The starting design was a 93-residue minibinder with helices and a stretch of strand, and it had no well-defined position on its target, a DUF3467 domain-containing protein from Weissella minor. Every structure and binding change here was computed by a model, and none was measured.

Target sequence: MGMKIEKTTQFSADLKIDEESTSFVTFSGTVDADGKPNVNFYISDMAIYMAHTNEFMSAFTKFQSEVFDYSNEMLKKETPSKEA

Starting design: DDELDDVLQEIVQLINFAFVLIPLYKRIPDDEDQYVRIQLGGWTINASKKELKEGAEEAIEKARELIEENGIDEAAVYRLVKQALKALEALED

Here is the predicted structure of the unmutated complex.
């Protein structure tokens, strides 16, 4: 008989034209117990997205980096490296 | 129009695999044992670095099919498809 407790880390963010606007894209991501990253987005205002695709790409890139950096740090902790 | 927005949402999610891949591709080691999962809408890529590009190409082809099936004639959508294909080609070196 065995039980394995697994943890999943959740990431979320909103992309807005300015701080007073509602978001036109919502980002979500996870890193599972094996350290595997997952990223996704949902566009809540298509017209605003279509006018700001370059800004979307920059924001999503930053969001992905956060998720992937966390994933890589998880994997490093399981195989600790020597100090440089 | 809710139904049009839903279709456009799926199309844009599929197209954006290329825009997602550029910074992600640089962060994934060339080690084939490293796998990532990217989920955009109902579309999922669970792949090594090599397979991410192939998966994104398949997603863009699905987006093209949806564009044609639904009679989408938005200039911005066609521009995004072209930009996405160009971005994917840039990843090949």
């Amino acid at each position: 008989m065995g039980m394995k407790i697994e943890k999943t880390t959740q990431f979320s963010a909103d992309l807005k034209i300015d701080e007073e606007s509602t978001s036109f894209v919502t980002f979500s991501g996870t890193v599972d117990a094996d350290g595997k990253p997952n990223v996704n987005f949902y566009i809540s205002d298509m017209a605003i997205y279509m006018a700001h695709t370059n800004e979307f790409m920059s924001a999503f890139t930053k969001f992905q980096s956060e998720v992937f950096d966390y994933s890589n740090e998880m994997l490093k902790k399981e195989t600790p490296s020597k100090e440089a | 129009d809710d139904e049009l927005d839903d279709v456009l949402q799926e199309i844009v999610q599929l197209i954006n695999f290329a825009f997602v891949l550029i910074p992600l591709y640089k962060r994934i080691p060339d080690d084939e044992d490293q796998y990532v999962r990217i989920q955009l809408g109902g579309w999922t890529i669970n792949a090594s670095k090599k397979e991410l590009k192939e998966g994104a190409e398949e997603a863009i082809e699905k987006a093209r099919e949806l564009i044609e099936e639904n009679g989408i004639d938005e200039a911005a959508v066609y521009r995004l498809v072209k930009q996405a294909l160009k971005a994917l080609e840039a990843l090949e070196d």

Each mutant was compared with its parent, the best design up to that point. Replacements always refer to the binder.

## Mutant 1: positions 37, 40 and 41

Replacing R with A at position 37, L with A at 40 and G with S at 41 was predicted to leave binding about unchanged. These residues lay in the first strand and an adjoining loop. Neither version docked reliably, so there were no contacts to compare, and the parent stayed.

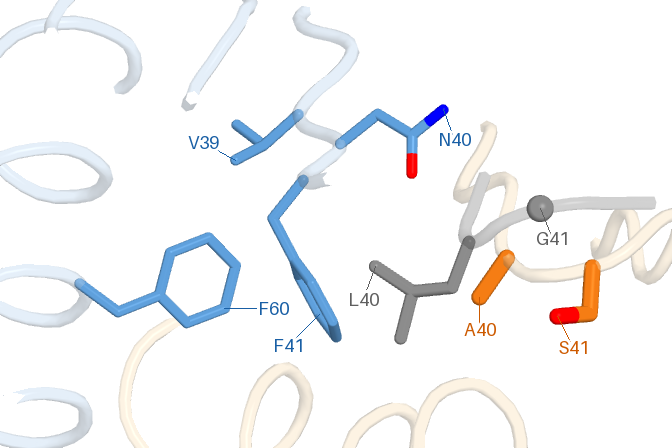
L to A at 40 and G to S at 41 with target V39, N40, F41 and F60; in close-ups, old side chains are gray, new ones orange and target residues blue. Dashes in these pictures mark polar contacts in a single prediction; the text goes by what most predictions agree on, which may be fewer bonds.

## Mutant 2: positions 12, 34 and 37

With V to I at position 12, Q to K at 34 and R to N at 37, the mutant was probably the stronger binder. A defined pose appeared, with I12 of the first helix nestled against target F41, I43, M46 and Y49. K34, in a loop, made no lasting contact, and N37 only grazed target P37 and N38. This became the parent.

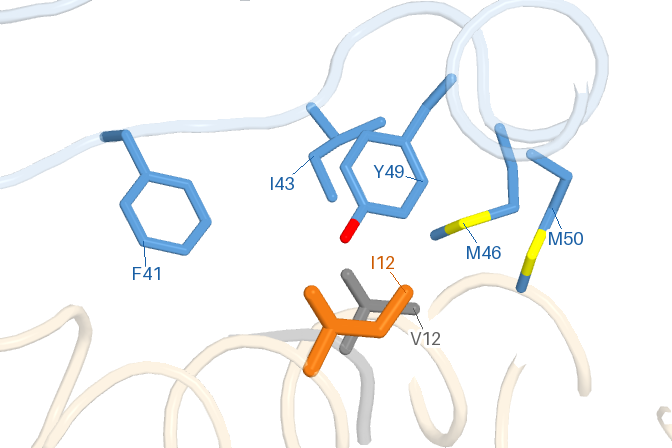
V to I at 12 with target F41, I43, M46, Y49 and M50.

## Mutant 3: position 12

In a word, the prediction for I back to V at position 12 was worse. The pose became uncertain again, isolating the importance of I12, which was kept. Isoleucine has just one more carbon than valine, and that reach probably helped fill the target's hydrophobic patch.

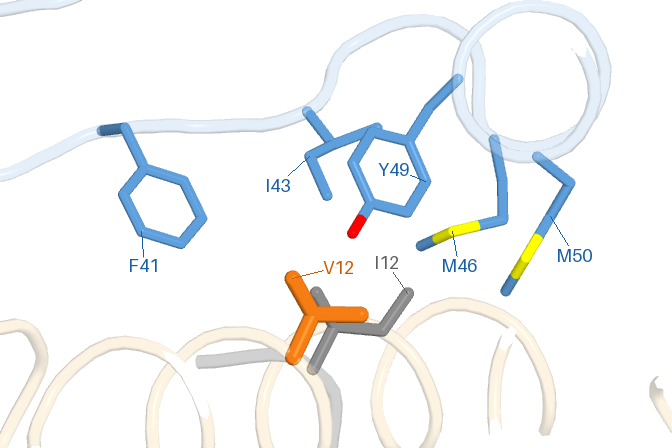
I to V at 12 with target F41, I43, M46, Y49 and M50.

## Mutant 4: positions 9 and 24

For Q to F at position 9 and L to Y at 24, the predicted outcome was a large loss of affinity. In the parent's first helix, Q9 lay against target Y42 and I43 and hydrogen-bonded to the I43 backbone, while L24 met target F68. The mutant had no dependable pose and was dropped. Phenylalanine cannot make that side-chain bond, though either new ring might also have crowded the interface.

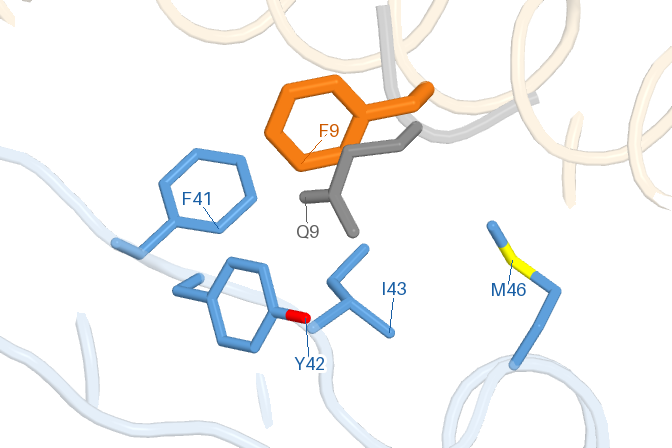
Q to F at 9 with target F41, Y42, I43 and M46.

## Mutant 5: positions 9, 23 and 27

Q to N at position 9, P to V at 23 and R to N at 27 were together computed to be strongly unfavorable. Along the first helix, P23 had brushed target Q64 and R27 had formed a salt bridge with target D69, which short, neutral asparagine cannot do. The pose dissolved, leaving each replacement's share unclear, and the parent stood.

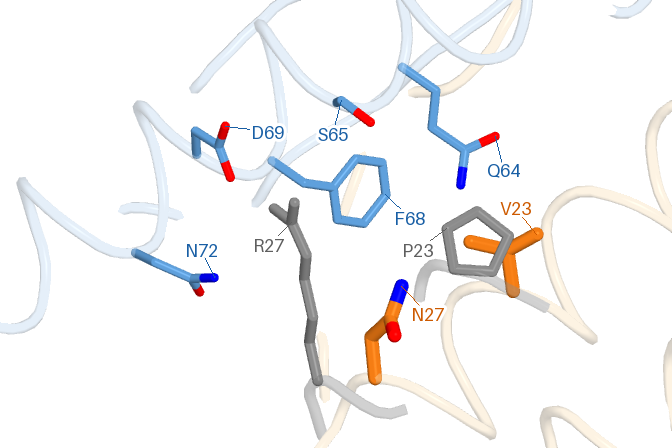
R to N at 27 and P to V at 23, overlaid on the parent's pose, with target Q64, S65, F68, D69 and N72.

## Mutant 6: positions 5 and 13

D to E at position 5 and Q to E at 13, both in the first helix, were predicted to make a poorer binder. D5 had only skimmed target M46, but Q13 had rested on target F41 and hydrogen-bonded to its backbone. Glutamate trades an amide hydrogen-bond donor for a negative charge, which may explain why no clear pose remained. Neither replacement was kept.

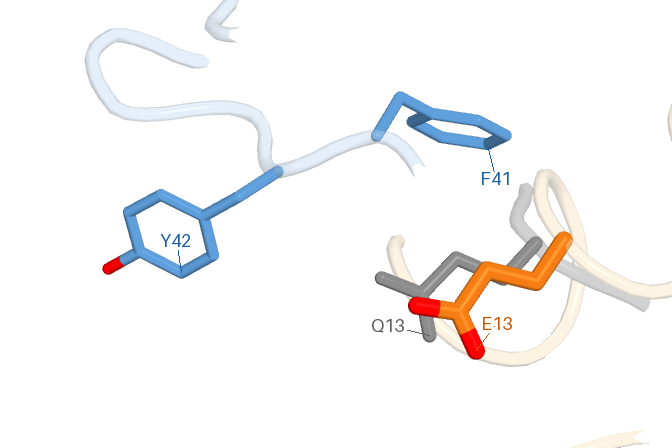
Q to E at 13 with target F41 and Y42.

## Mutant 7: positions 16 and 23

The mutant with N to R at position 16 and P to Y at 23 was probably weaker than its parent. R16 added target F60 to the F41 and F56 contacts of N16, Y23 met target F68, and binder Q39 gained a backbone hydrogen bond with target V39. However, binder F19 and V20 lost their packing on target M57 and Q64, respectively. A charge among aromatic rings may have been costly, or the bulkier pair may have shifted the helix. The parent was retained.

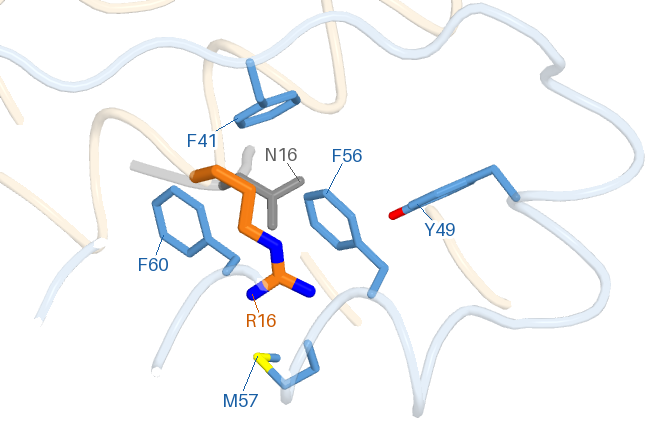
N to R at 16 with target F41, Y49, F56, M57 and F60.

## Mutant 8: positions 19 and 27

The computed verdict on F to V at position 19 and R to F at 27 was much worse. The mutant found no settled pose and was discarded. Valine offered less surface than the ring that had leaned on target M57, and phenylalanine could not pair with the charge of target D69. Either could have mattered.

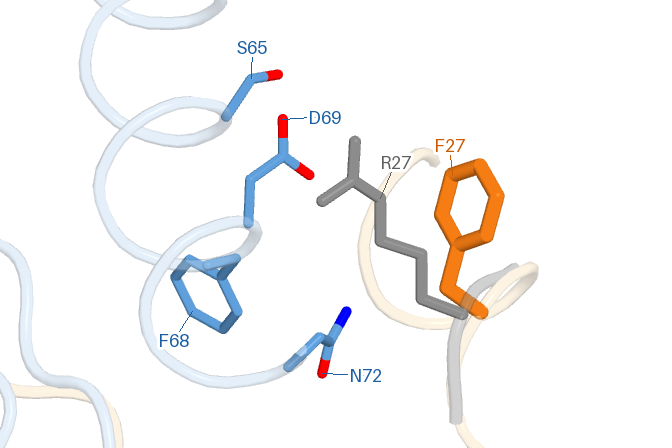
R to F at 27, overlaid on the parent's pose, with target S65, F68, D69 and N72.

## Mutant 9: positions 9, 13 and 76

Q to V at position 9, Q to W at 13 and A to I at 76 brought a large predicted drop in affinity. A76, in the third helix, had been only marginally in touch with target M50. The two glutamines had bonded to the backbone of the target's strand, so swapping both for hydrophobic residues plausibly contributed to the loss of a defined pose. The parent stayed.

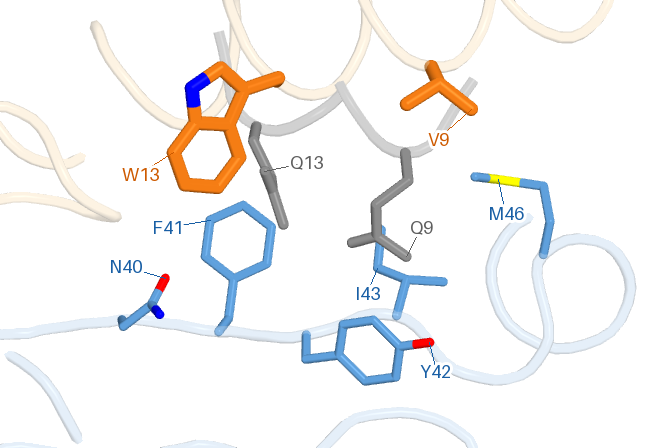
Q to V at 9 and Q to W at 13 with target N40, F41, Y42, I43 and M46.

## Mutant 10: positions 9 and 27

Q to N at position 9 with R to K at 27 was modelled as unfavorable. Both preserved the chemistry but shortened the reach, toward target I43 and D69 respectively. Docking became uncertain, hinting that geometry mattered at one or both sites, and the pair was set aside.

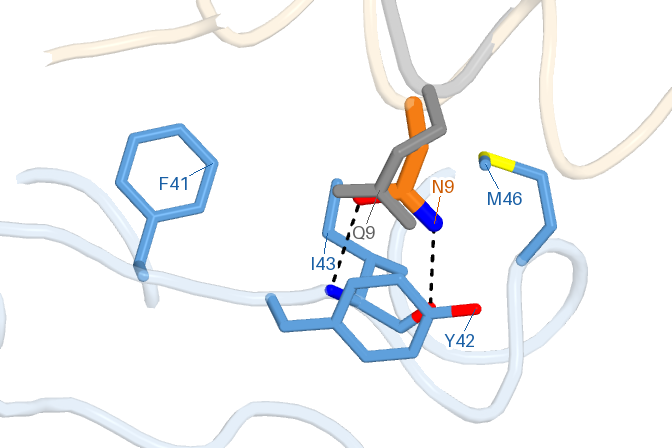
Q to N at 9 with target F41, Y42, I43 and M46.

## Mutant 11: positions 8 and 12

L to H at position 8 and I to L at 12 were expected to leave a far poorer binder. L8, in the first helix, had packed against target M46 and M50, beside the patch held by I12. Histidine is more polar and leucine branches differently from isoleucine, so either may have spoiled the fit. No reliable pose survived, and the parent stood.

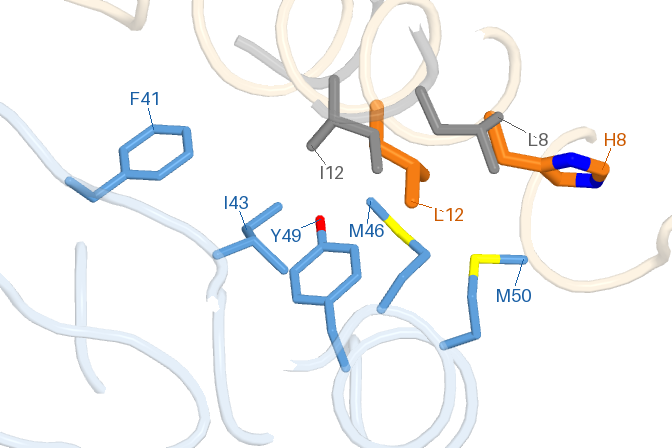
I to L at 12 and L to H at 8 with target F41, I43, M46, Y49 and M50.

## Mutant 12: positions 16 and 37

With N to M at position 16 and N back to R at 37, binding was probably stronger. M16 kept target F41 and F56 and also reached M57 and F60, while binder D5 settled onto target M46. R37 merely brushed target P37. Flexible, uncharged methionine suits such a greasy surface, making it the likelier contributor, though it was not tested alone. This became the parent.

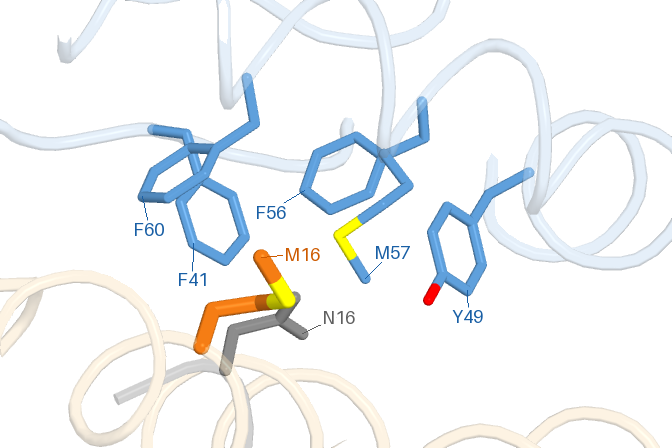
N to M at 16 with target F41, Y49, F56, M57 and F60.

## Mutant 13: positions 24 and 40

The one-word prediction for L to V at position 24 and L to M at 40 was neutral. V24 still met target F68. M40 gave up the leucine's packing on target N40 and F41 and only grazed N38, suggesting some tolerance in the binder's strand. The parent was kept.

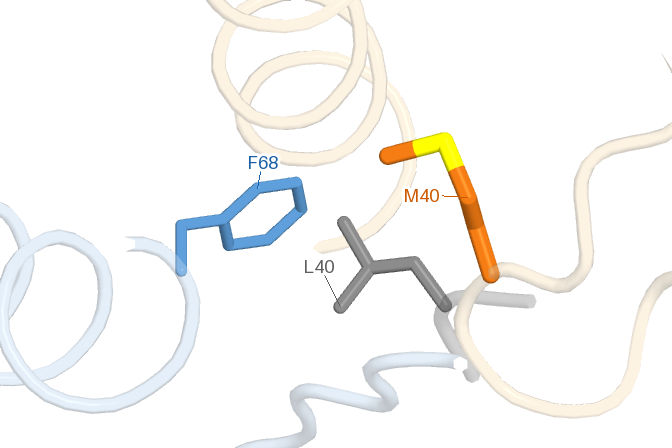
L to M at 40, with the parent overlaid on the new pose and target F68 drawn.

## Mutant 14: position 35

For Y to L at position 35, the predicted outcome was a gain of affinity. Neither version of this loop residue touched the target consistently, and binder V20 lost a backbone hydrogen bond to target Q64. The contacts did not explain the gain, but L35 was carried forward.

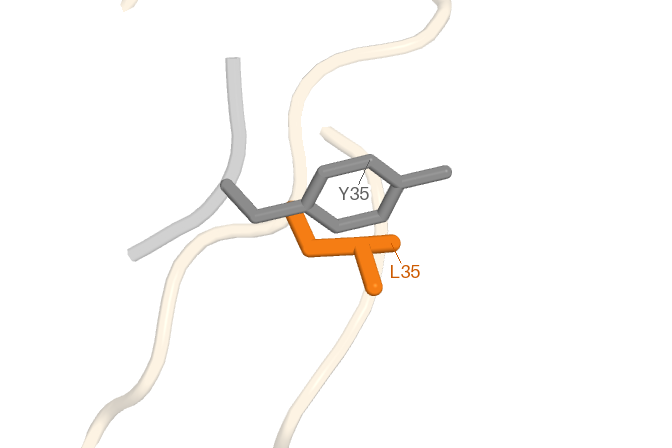
Y to L at 35, with the parent overlaid on the new pose and no target residue near enough to draw.

## Mutant 15: positions 9 and 13

Q to N at position 9 and Q to S at 13 were computed to be unfavorable. N9 retained the glutamine's contacts, including the bond to target I43, but little S13 scarcely reached target F41. Binder D5 and R27 also lost their packing on target M46 and P37, respectively. The shorter side chains probably held the helix less snugly, and both glutamines stayed.

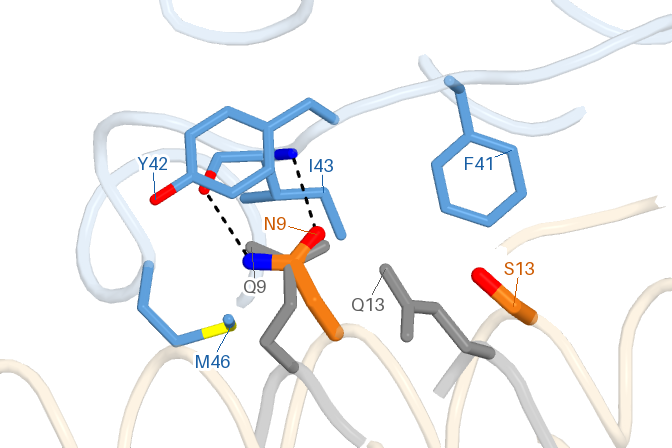
Q to N at 9 and Q to S at 13 with target F41, Y42, I43 and M46.

## Mutant 16: positions 20 and 76

V to N at position 20 and A to Y at 76 were predicted to make a better binder. N20, in the first helix, kept the contact with target F60 and added a hydrogen bond to the target's V39 backbone. Where alanine had skimmed target M50 and T53, Y76 packed against Y49 and T53 and hydrogen-bonded to Y49. Binder Q39 and G41 engaged target N38, while binder L40 left target F41 and binder E74 and V77 left target M50. Both new side chains combined packing with a polar bond, so either could have helped, and both were kept.

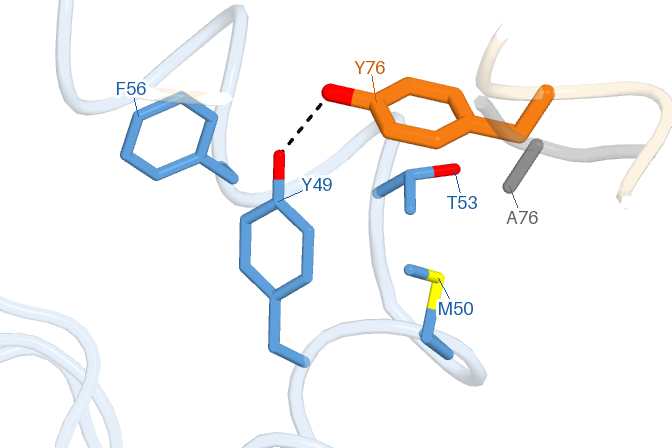
A to Y at 76 with target Y49, M50, T53 and F56.

## What the target wants

Mutant 16 was the best design overall, with a confidently modelled interface and far better predicted binding than the start. It carried I12, M16, N20, K34, L35 and Y76.

Final design: DDELDDVLQEIIQLIMFAFNLIPLYKRIPDDEDKLVRIQLGGWTINASKKELKEGAEEAIEKARELIEENGIDEAYVYRLVKQALKALEALED

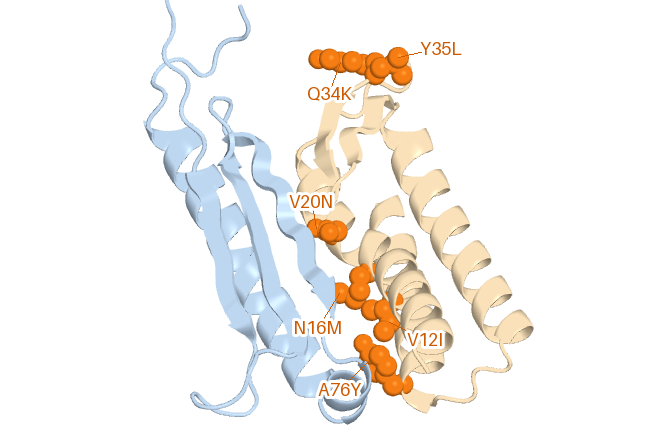
The final complex, with the target pale blue, the binder pale orange and side chains that differ from the start as orange spheres.

The predictions favored a first helix with a hydrophobic core of contacts: L8 on target M46 and M50, I12 on F41, I43, M46 and Y49, and M16 on F41, F56, M57 and F60. Isoleucine at 12 had the most direct support.

Alongside these, they favored neutral amides, with Q9, Q13 and N20 bonding to the target backbone at I43, F41 and V39. Farther along, binder P23, L24 and R27 covered target F68, and the long arginine ended up hydrogen-bonded to target S71 and N72. From the third helix, Y76 supplied a ring and a hydrogen bond at target Y49.

The predictions argued against valine at 12. More tentatively, since these replacements came in groups, they disfavored polar histidine at 8, leucine at 12, charge at 13 or 16, a small residue at 19, and giving up the glutamines at 9 and 13 or the arginine at 27.